Researcher: The target is dihydroneopterin aldolase from Alphaproteobacteria, an enzyme of folate synthesis, and the binder is an 81-residue minibinder.

Target sequence: MKTGNALRISEIPHSGIHFEEMTVSLRDHVLSAMIGIHDHEQLAEQRIRVNLELSRLCPVTDHEPERNTFGIDSLADLVEAIVGEGHTNLVESLAEKIAACCLDIPLSKSVRVRVEKLDIIEDAASVGIEIERRNEMEMTQ

Starting binder: MSDIREKLREFFGEEPLDEALRALAKNEDDSLAFFVDFKNGNKVMVRSRGGKIITFERLIELAEEVRNSDNLPVEVEVEDE

Folding the sequences together gives this model.
């Protein structure tokens, strides 16, 4: 978030780098995951759907916004890695883990994570939760 | 009683549901929304924040009411009990 637009009558152009709050979204990312409760004998593929919005501070130069934008592919890779571990049997635990990993990304301010199971209730398209988490202390470093 | 109760229990696992939901929304800026999207287009969403939670029984009641209702979508802000 760019705050305190410094009103300086002698602002030097070299200090024109700003930070802008930018949101990167992963939308409707469906995974087939081998998820099982720790004490059962077989894993079964379960379809889950993940949505996330990650808000980050991204440096912006005077001439051109930083082209090295954190992309959707990175979020998809992160989610796939977490789900691929195959040790999470609770959707809320999965959502928390995704949120924590997202907030470890440098300059991250907040993340909203939605995780749905698509096949748990016969006449439901999905059942899910959505959480939001923030990175207050990391921003004051 | 209803298959919704059993399936929601399965969805949340064996942990006490209310305590798990409270932990997810404990911090002041945290929020938690629980939702069911039924295939007929009906949807229930229950949102809580700031450590407020919905009881498991209330979730079941809302989901069953919404499942076959024309009243949709439903969004509920949870209050402390």
């Amino acid at each position: 978030m760019k705050t305190g637009n410094a009103l300086r009558i002698s602002e030097i152009p070299h200090s024109g780098i700003h930070f802008e709050e930018m949101t990167v979204s992963l939308r409707d990312h469906v995974l087939s995951a081998m998820i099982g409760i720790h004490d059962h004998e077989q894993l079964a593929e379960q379809r889950i759907r993940v949505n996330l919005e990650l808000s980050r501070l991204c440096p912006v130069t005077d001439h051109e916004p930083e082209r090295n934008t954190f992309g959707i592919d990175s979020l998809a890779d992160l989610v796939e890695a977490i789900v691929g571990e195959g040790h999470t049997n609770l959707v809320e635990s999965l959502a928390e883990k995704i949120a924590a990993c997202c907030l470890d990304i440098p300059l991250s301010k907040s993340v909203r994570v939605r995780v749905e199971k698509l096949d748990i209730i016969e006449d439901a398209a999905s059942v899910g939760i959505e959480i939001e988490r923030r990175n207050e202390m990391e921003m004051t470093q | 009683m209803s298959d919704i109760r059993e399936k929601l229990r399965e969805f949340f696992g064996e942990e006490p549901l209310d305590e798990a939901l409270r932990a997810l929304a404990k911090n002041e800026d945290d929020s938690l929304a629980f939702f069911v999207d039924f295939k007929n287009g009906n949807k229930v969403m229950v949102r809580s924040r700031g450590g407020k939670i919905i009881t498991f029984e209330r979730l079941i009641e809302l989901a069953e009411e919404v499942r076959n209702s024309d009243n949709l979508p439903v969004e509920v802000e949870v209050e402390d009990e």

Where do they meet?

Modeller: The binder's first strand pairs with the target strand running from A125 to E132. Its first helix lies against target V91, I120 and I121, and its second against target E92 and E96. These structures, like every effect on binding, are computational predictions rather than measurements. Residues numbered 90 and above are the target's; lower ones are the binder's unless stated.

Researcher: The first mutant combines E28R and F38G. Loop residue E28 has no steady target contact, while strand residue F38 rests on D123 and A124. Is the pair affinity-enhancing, affinity-reducing or affinity-neutral?

Modeller: Strongly affinity-reducing, by prediction, so the starting design remains the parent, the best so far. The binder can no longer be placed reliably. Glycine probably removes packing and loosens the strand, though E28R may contribute.

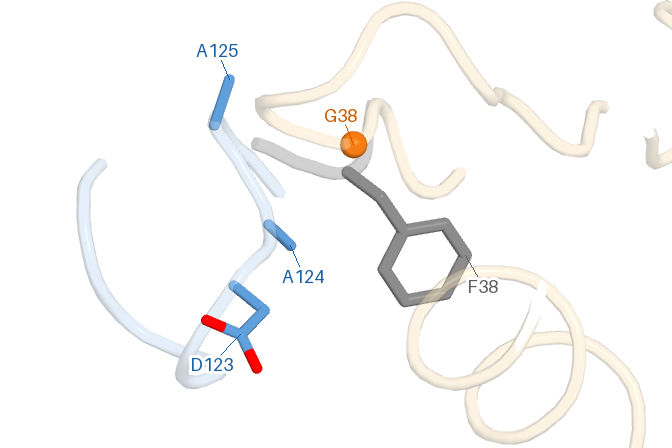
F38G beside target D123, A124 and A125, with the old side chain gray, the new residue orange and the target blue. In every panel, a dashed line is a polar contact in that particular model; only those that persist from model to model count as bonds in the text.

Researcher: In the first helix, F11 touches V91, K117, I120 and V127 through I129. D37 makes backbone hydrogen bonds with A125 and S126, near acidic E116. Does F11V with D37I improve binding, or is it a liability?

Modeller: It improves predicted binding and becomes the parent. V11 gives up G128 and I129 but keeps the rest, and F12 now reaches V91. I37 retains the backbone bonds. Relieving repulsion with E116 may help, as may making room for F12, but neither replacement is isolated.

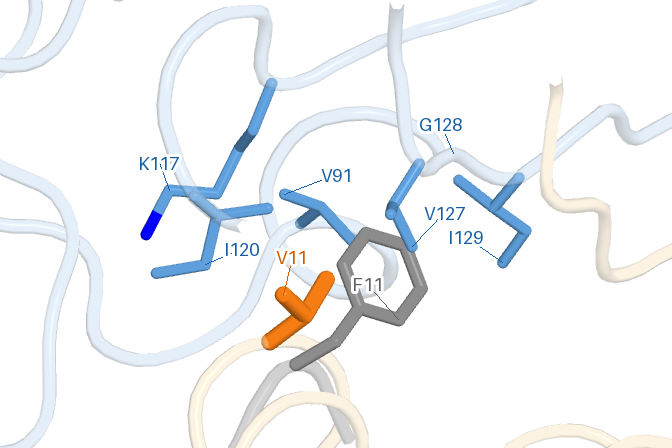
F11V among target V91, K117, I120 and V127.

Researcher: Along the strand, S31 pairs with E132, V36 touches V127, and F35 lies against R114, E116, G128 and I129. Which direction does binding move with S31L, F35Y and V36R?

Modeller: Sharply downward in the prediction. The binder sits differently, and none of the three keeps a steady contact. A charge beside hydrophobic V127 is a plausible cause, although the blame could be shared.

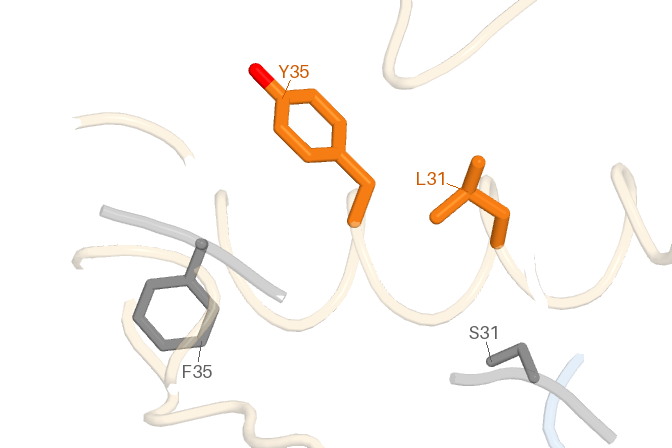
F35Y and S31L, with the parent laid onto the mutant's pose.

Researcher: Does V36F alone, at that contact with V127, weaken or strengthen the association?

Modeller: It greatly weakens the modelled association, and no reliable arrangement emerges. Phenylalanine is still hydrophobic, so the likely problem is its bulk.

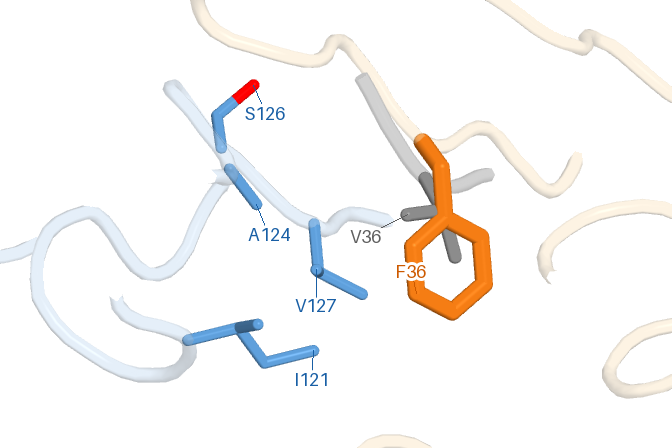
V36F with target I121, A124, S126 and V127.

Researcher: How would you categorise V36N, which puts something nearer valine's size beside V127?

Modeller: As strongly affinity-reducing in the prediction, again without a dependable placement. Asparagine is polar and less suited to strands. Together with phenylalanine and arginine, it suggests that this position needs to be both compact and nonpolar.

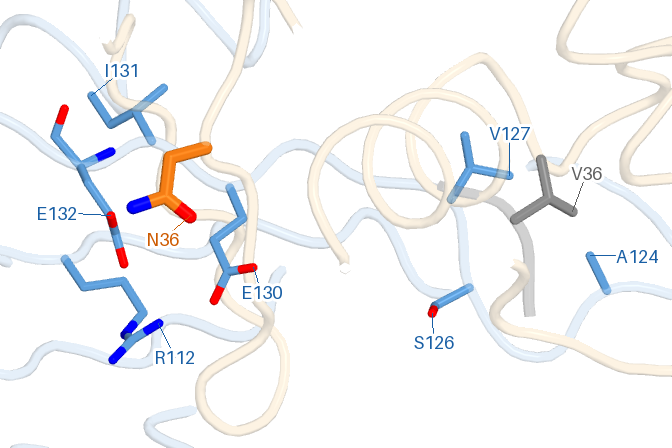
V36N laid onto the parent's pose, with target residues including A124, S126 and V127.

Researcher: A23, in the second helix, only grazes E96 and R133. Is A23T an improvement or a liability?

Modeller: Neither; predicted binding is about the same, and the parent stays. Threonine makes no lasting target contact, so the position seems peripheral.

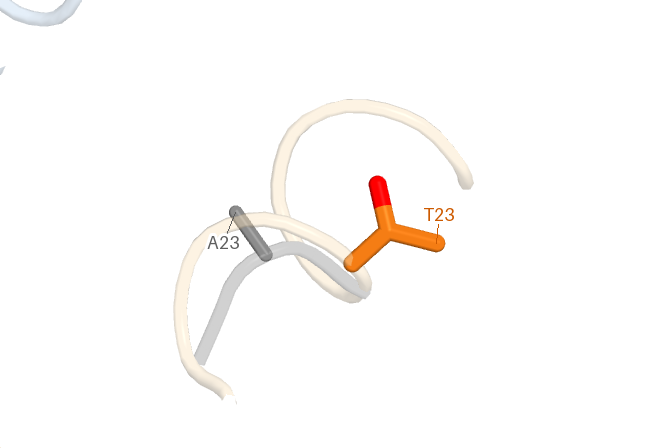
A23T, with the parent superimposed on the mutant's pose.

Researcher: I4, in the first helix, has no steady target contact in this parent. Which way does binding move with I4R?

Modeller: Far downward, as computed. R4 forms a salt bridge with D123, L8 reaches I121 and P16 reaches L90. However, F12 leaves V91, and D30 loses its hydrogen bond to the R134 backbone. The new bridge apparently cannot pay for shifts elsewhere.

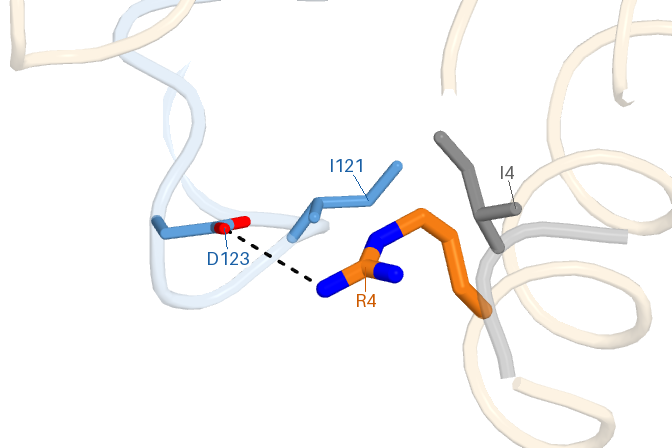
I4R near target I121 and D123.

Researcher: F12 sits against V91, V127 and G128. Does F12V weaken or strengthen the association?

Modeller: It is predicted to weaken it greatly. V12 merely brushes L90 and I129. Elsewhere, L32 gains I131, while R47 approaches the similarly charged R112. Valine is probably too short to fill the hydrophobic patch that the ring covers.

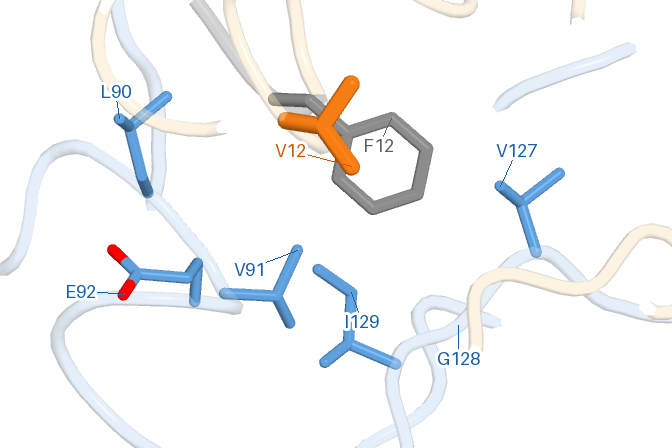
F12V with target L90, V91, V127, G128 and I129.

Researcher: A20 in the second helix has no regular partner, loop residue D29 leans on R134, and F34 touches I129. Which category fits A20R, D29G and F34I together?

Modeller: Affinity-enhancing, by prediction, and all three pass into the parent. R20 forms a salt bridge with E92, which L24 now touches too. I34 keeps I129, while G29 only skims E132 and R134. The charge pairing is an attractive explanation, but the gain belongs to the set.

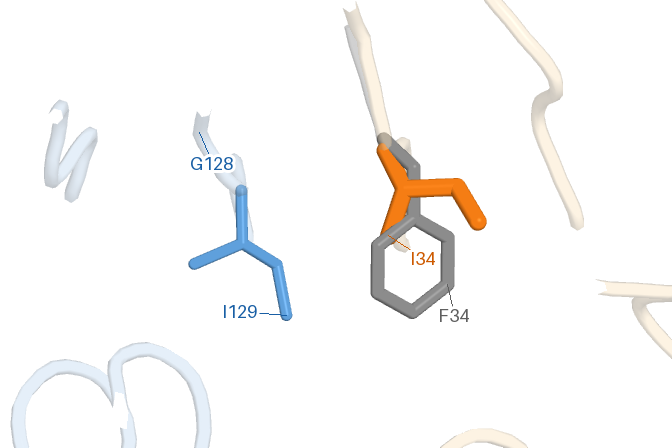
F34I beside target G128 and I129.

Researcher: S31 bonds through its backbone to E132, and I37 likewise to A125 and S126. Does S31Y with I37N help or hurt?

Modeller: Neither; the computed effect is about neutral, so the parent stands. The backbone bonds persist, Y31 lies against E130 and E132, and N37 adds a hydrogen bond to S126, while D30 loses its bond to R134. These positions may contribute mainly through their backbones.

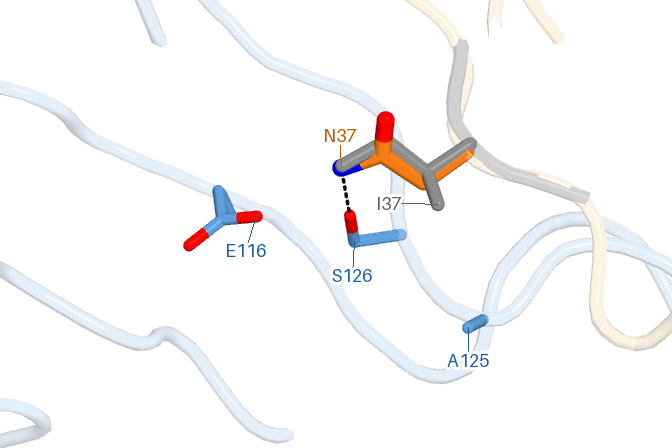
I37N with target E116, A125 and S126.

Researcher: L24 touches E92 and E96, I37 pairs with A125 and S126, and F38 covers D123 and A124. Where does binding go with L24E, I37M and F38K?

Modeller: Steeply downward in the model. E24 puts a negative charge near E96, K38 hardly reaches A125, and K39 loses its backbone bond to D123. M37 keeps the pairing, and E24 and S31 make backbone hydrogen bonds to R133. Repulsion and the missing ring are both plausible causes.

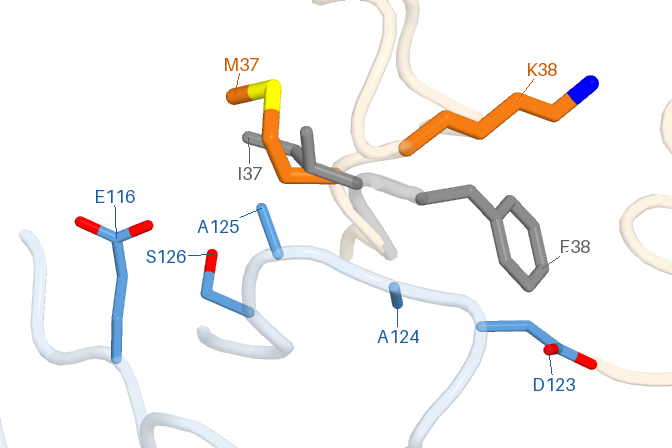
I37M and F38K beside target E116 and D123 through S126.

Researcher: In the present parent, I4 touches I121, loop residue G13 grazes L90, and F35 spans R114, E116, G128 and I129. Do I4F, G13L and F35H weaken or strengthen the association?

Modeller: They greatly weaken the predicted association. F4 keeps I121, L13 engages L90 and E92, and polar links appear from S31 to E132 and R47 to E130. But H35 loses I129, K7 loses I120, F12 loses G128, and D30's bond to R134 goes. The lost packing may outweigh the additions, with no single replacement clearly responsible.

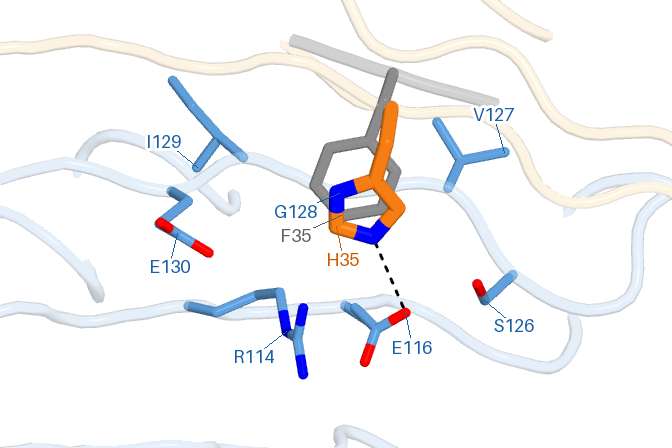
F35H among target R114, E116, G128 and I129.

Researcher: Strand residue L32 rests against I129. How would you categorise L32V?

Modeller: Affinity-enhancing, as modelled, so it joins the parent. V32 touches the same residue, and the contacts don't explain the gain. Valine's branching close to the backbone favors strands, which might steady this one.

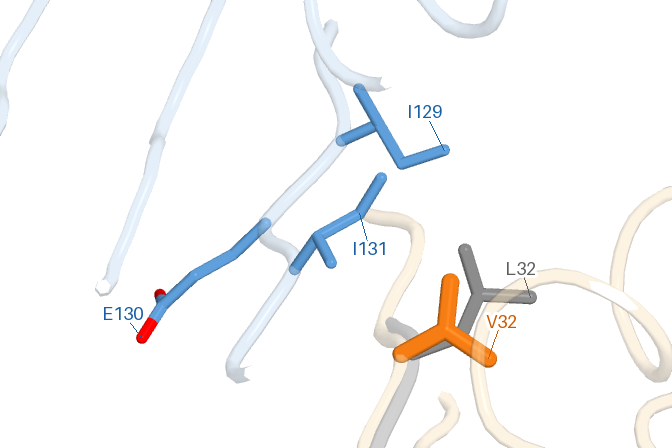
L32V beside target I129, E130 and I131.

Researcher: Is G13P, where the loop glycine lightly touches L90, an improvement or a liability?

Modeller: Neither; it is predicted to be roughly neutral and is not kept. Proline settles against L90 and R47 bridges to E130, but F12 loses packing with V127, and R20 with E92. The changes may cancel.

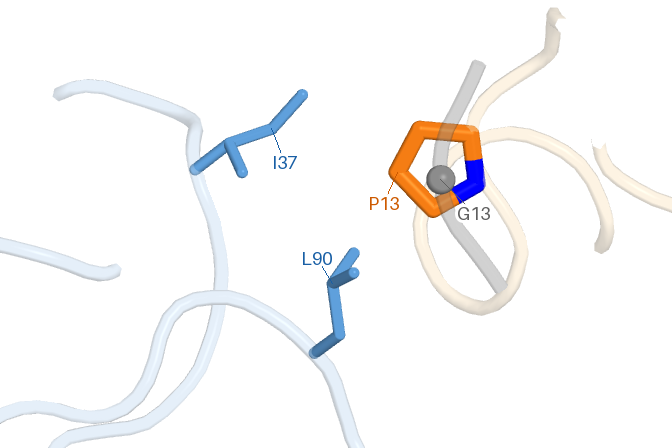
G13P with the target's own I37 and L90.

Researcher: Loop residue E14 has no steady partner, while R67 in the third helix forms a salt bridge with D123. Which direction does binding take with E14S and R67Q?

Modeller: Predicted binding stays about flat, and the parent is unchanged. S14 also lacks a partner, and Q67 hydrogen-bonds to D123. R47 gains a bridge to E130, while K7 leaves I120. A neutral donor seems able to stand in for arginine, at least in this combination.

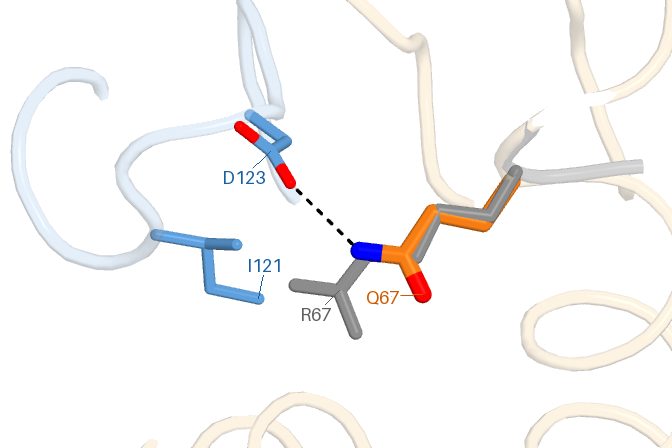
R67Q near target I121 and D123.

Researcher: L24 now touches E92, E96 and I131, with a backbone hydrogen bond to R133. Does L24Y weaken or strengthen the association?

Modeller: It weakens it in the prediction. Tyrosine keeps the other contacts but loses I131, suggesting that leucine's shape fits that hydrophobic neighbor better than a long, flat side chain does.

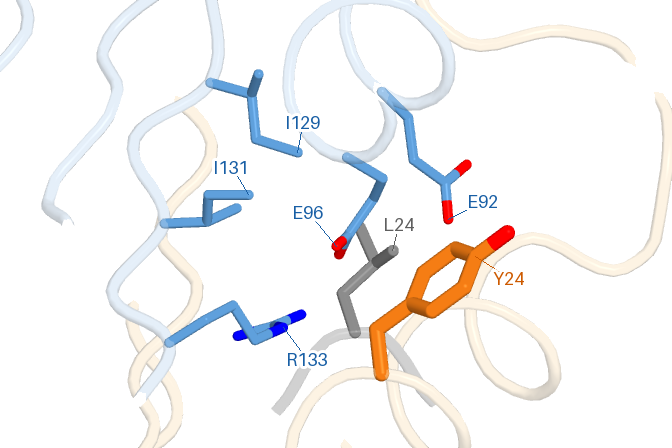
L24Y among target E92, E96, I131 and R133.

Researcher: E28 skims R134, D30 touches R133 and bonds to the R134 backbone, and F35 covers R114, E116, G128 and I129. Which category fits E28K, D30E and F35L?

Modeller: Affinity-reducing, by prediction. K28 remains marginal, and E30 keeps its contacts and adds E132. L35 trades E116 for E130, and I34 loses I129, although E10 reaches I120 and R47 bridges to E130. Losing the ring may disturb packing along the strand, but F35L is not isolated.

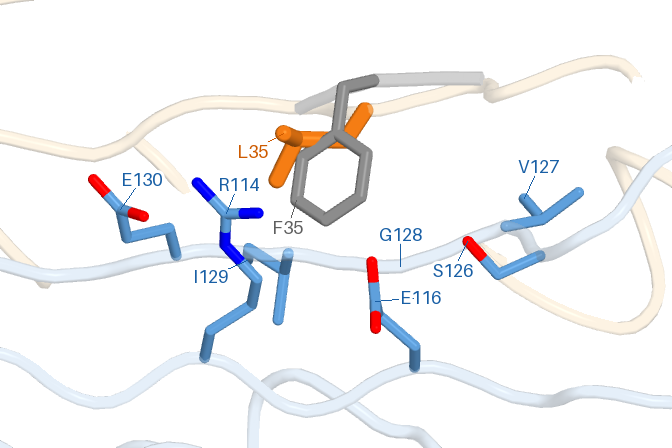
F35L with target R114, E116, G128, I129 and E130.

Researcher: Which design comes out best overall?

Modeller: The one carrying F11V, A20R, D29G, L32V, F34I and D37I. It is predicted to bind far better than the start, with a confidently modelled interface.

Final binder: MSDIREKLREVFGEEPLDERLRALAKNEGDSVAIFVIFKNGNKVMVRSRGGKIITFERLIELAEEVRNSDNLPVEVEVEDE

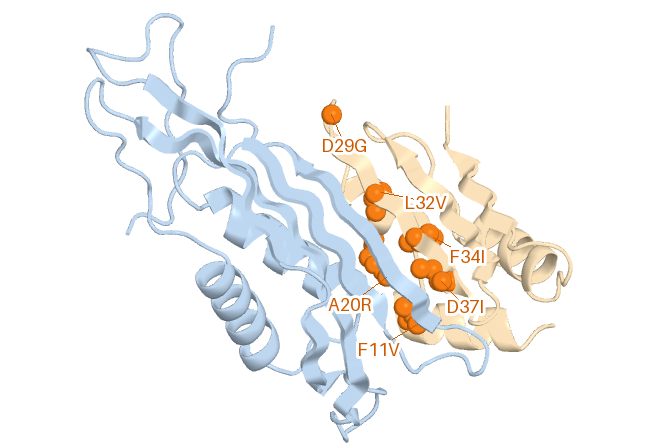
The whole final complex, with the target pale blue, the binder pale orange and side chains that differ from the start as orange spheres.

Researcher: What does this target want from a binder?

Modeller: The predictions favor backbone pairing from binder S31 to K39 along target E132 to D123. On that strand, they favor compact, branched hydrophobic residues: V32 and I34 against I129, and especially V36 against V127. Phenylalanine looks preferable at 35 and 38, and an uncharged residue at 37 near E116, though that evidence, like that for I34, comes from combined replacements.

Beside the strand, they favor the F12 ring over V91 and V127, and leucine at 24 reaching I131. A smaller hydrophobic residue at 11 and an arginine at 20 facing E92 belong to favorable combinations. Positions 23, 31 and 67 appear more tolerant.

They argue against bulk or polarity at 36, shrinking F12, arginine at 4, and probably acidic residues facing E96 or E116. New salt bridges are not expected to help much when they come at the cost of the central hydrophobic packing.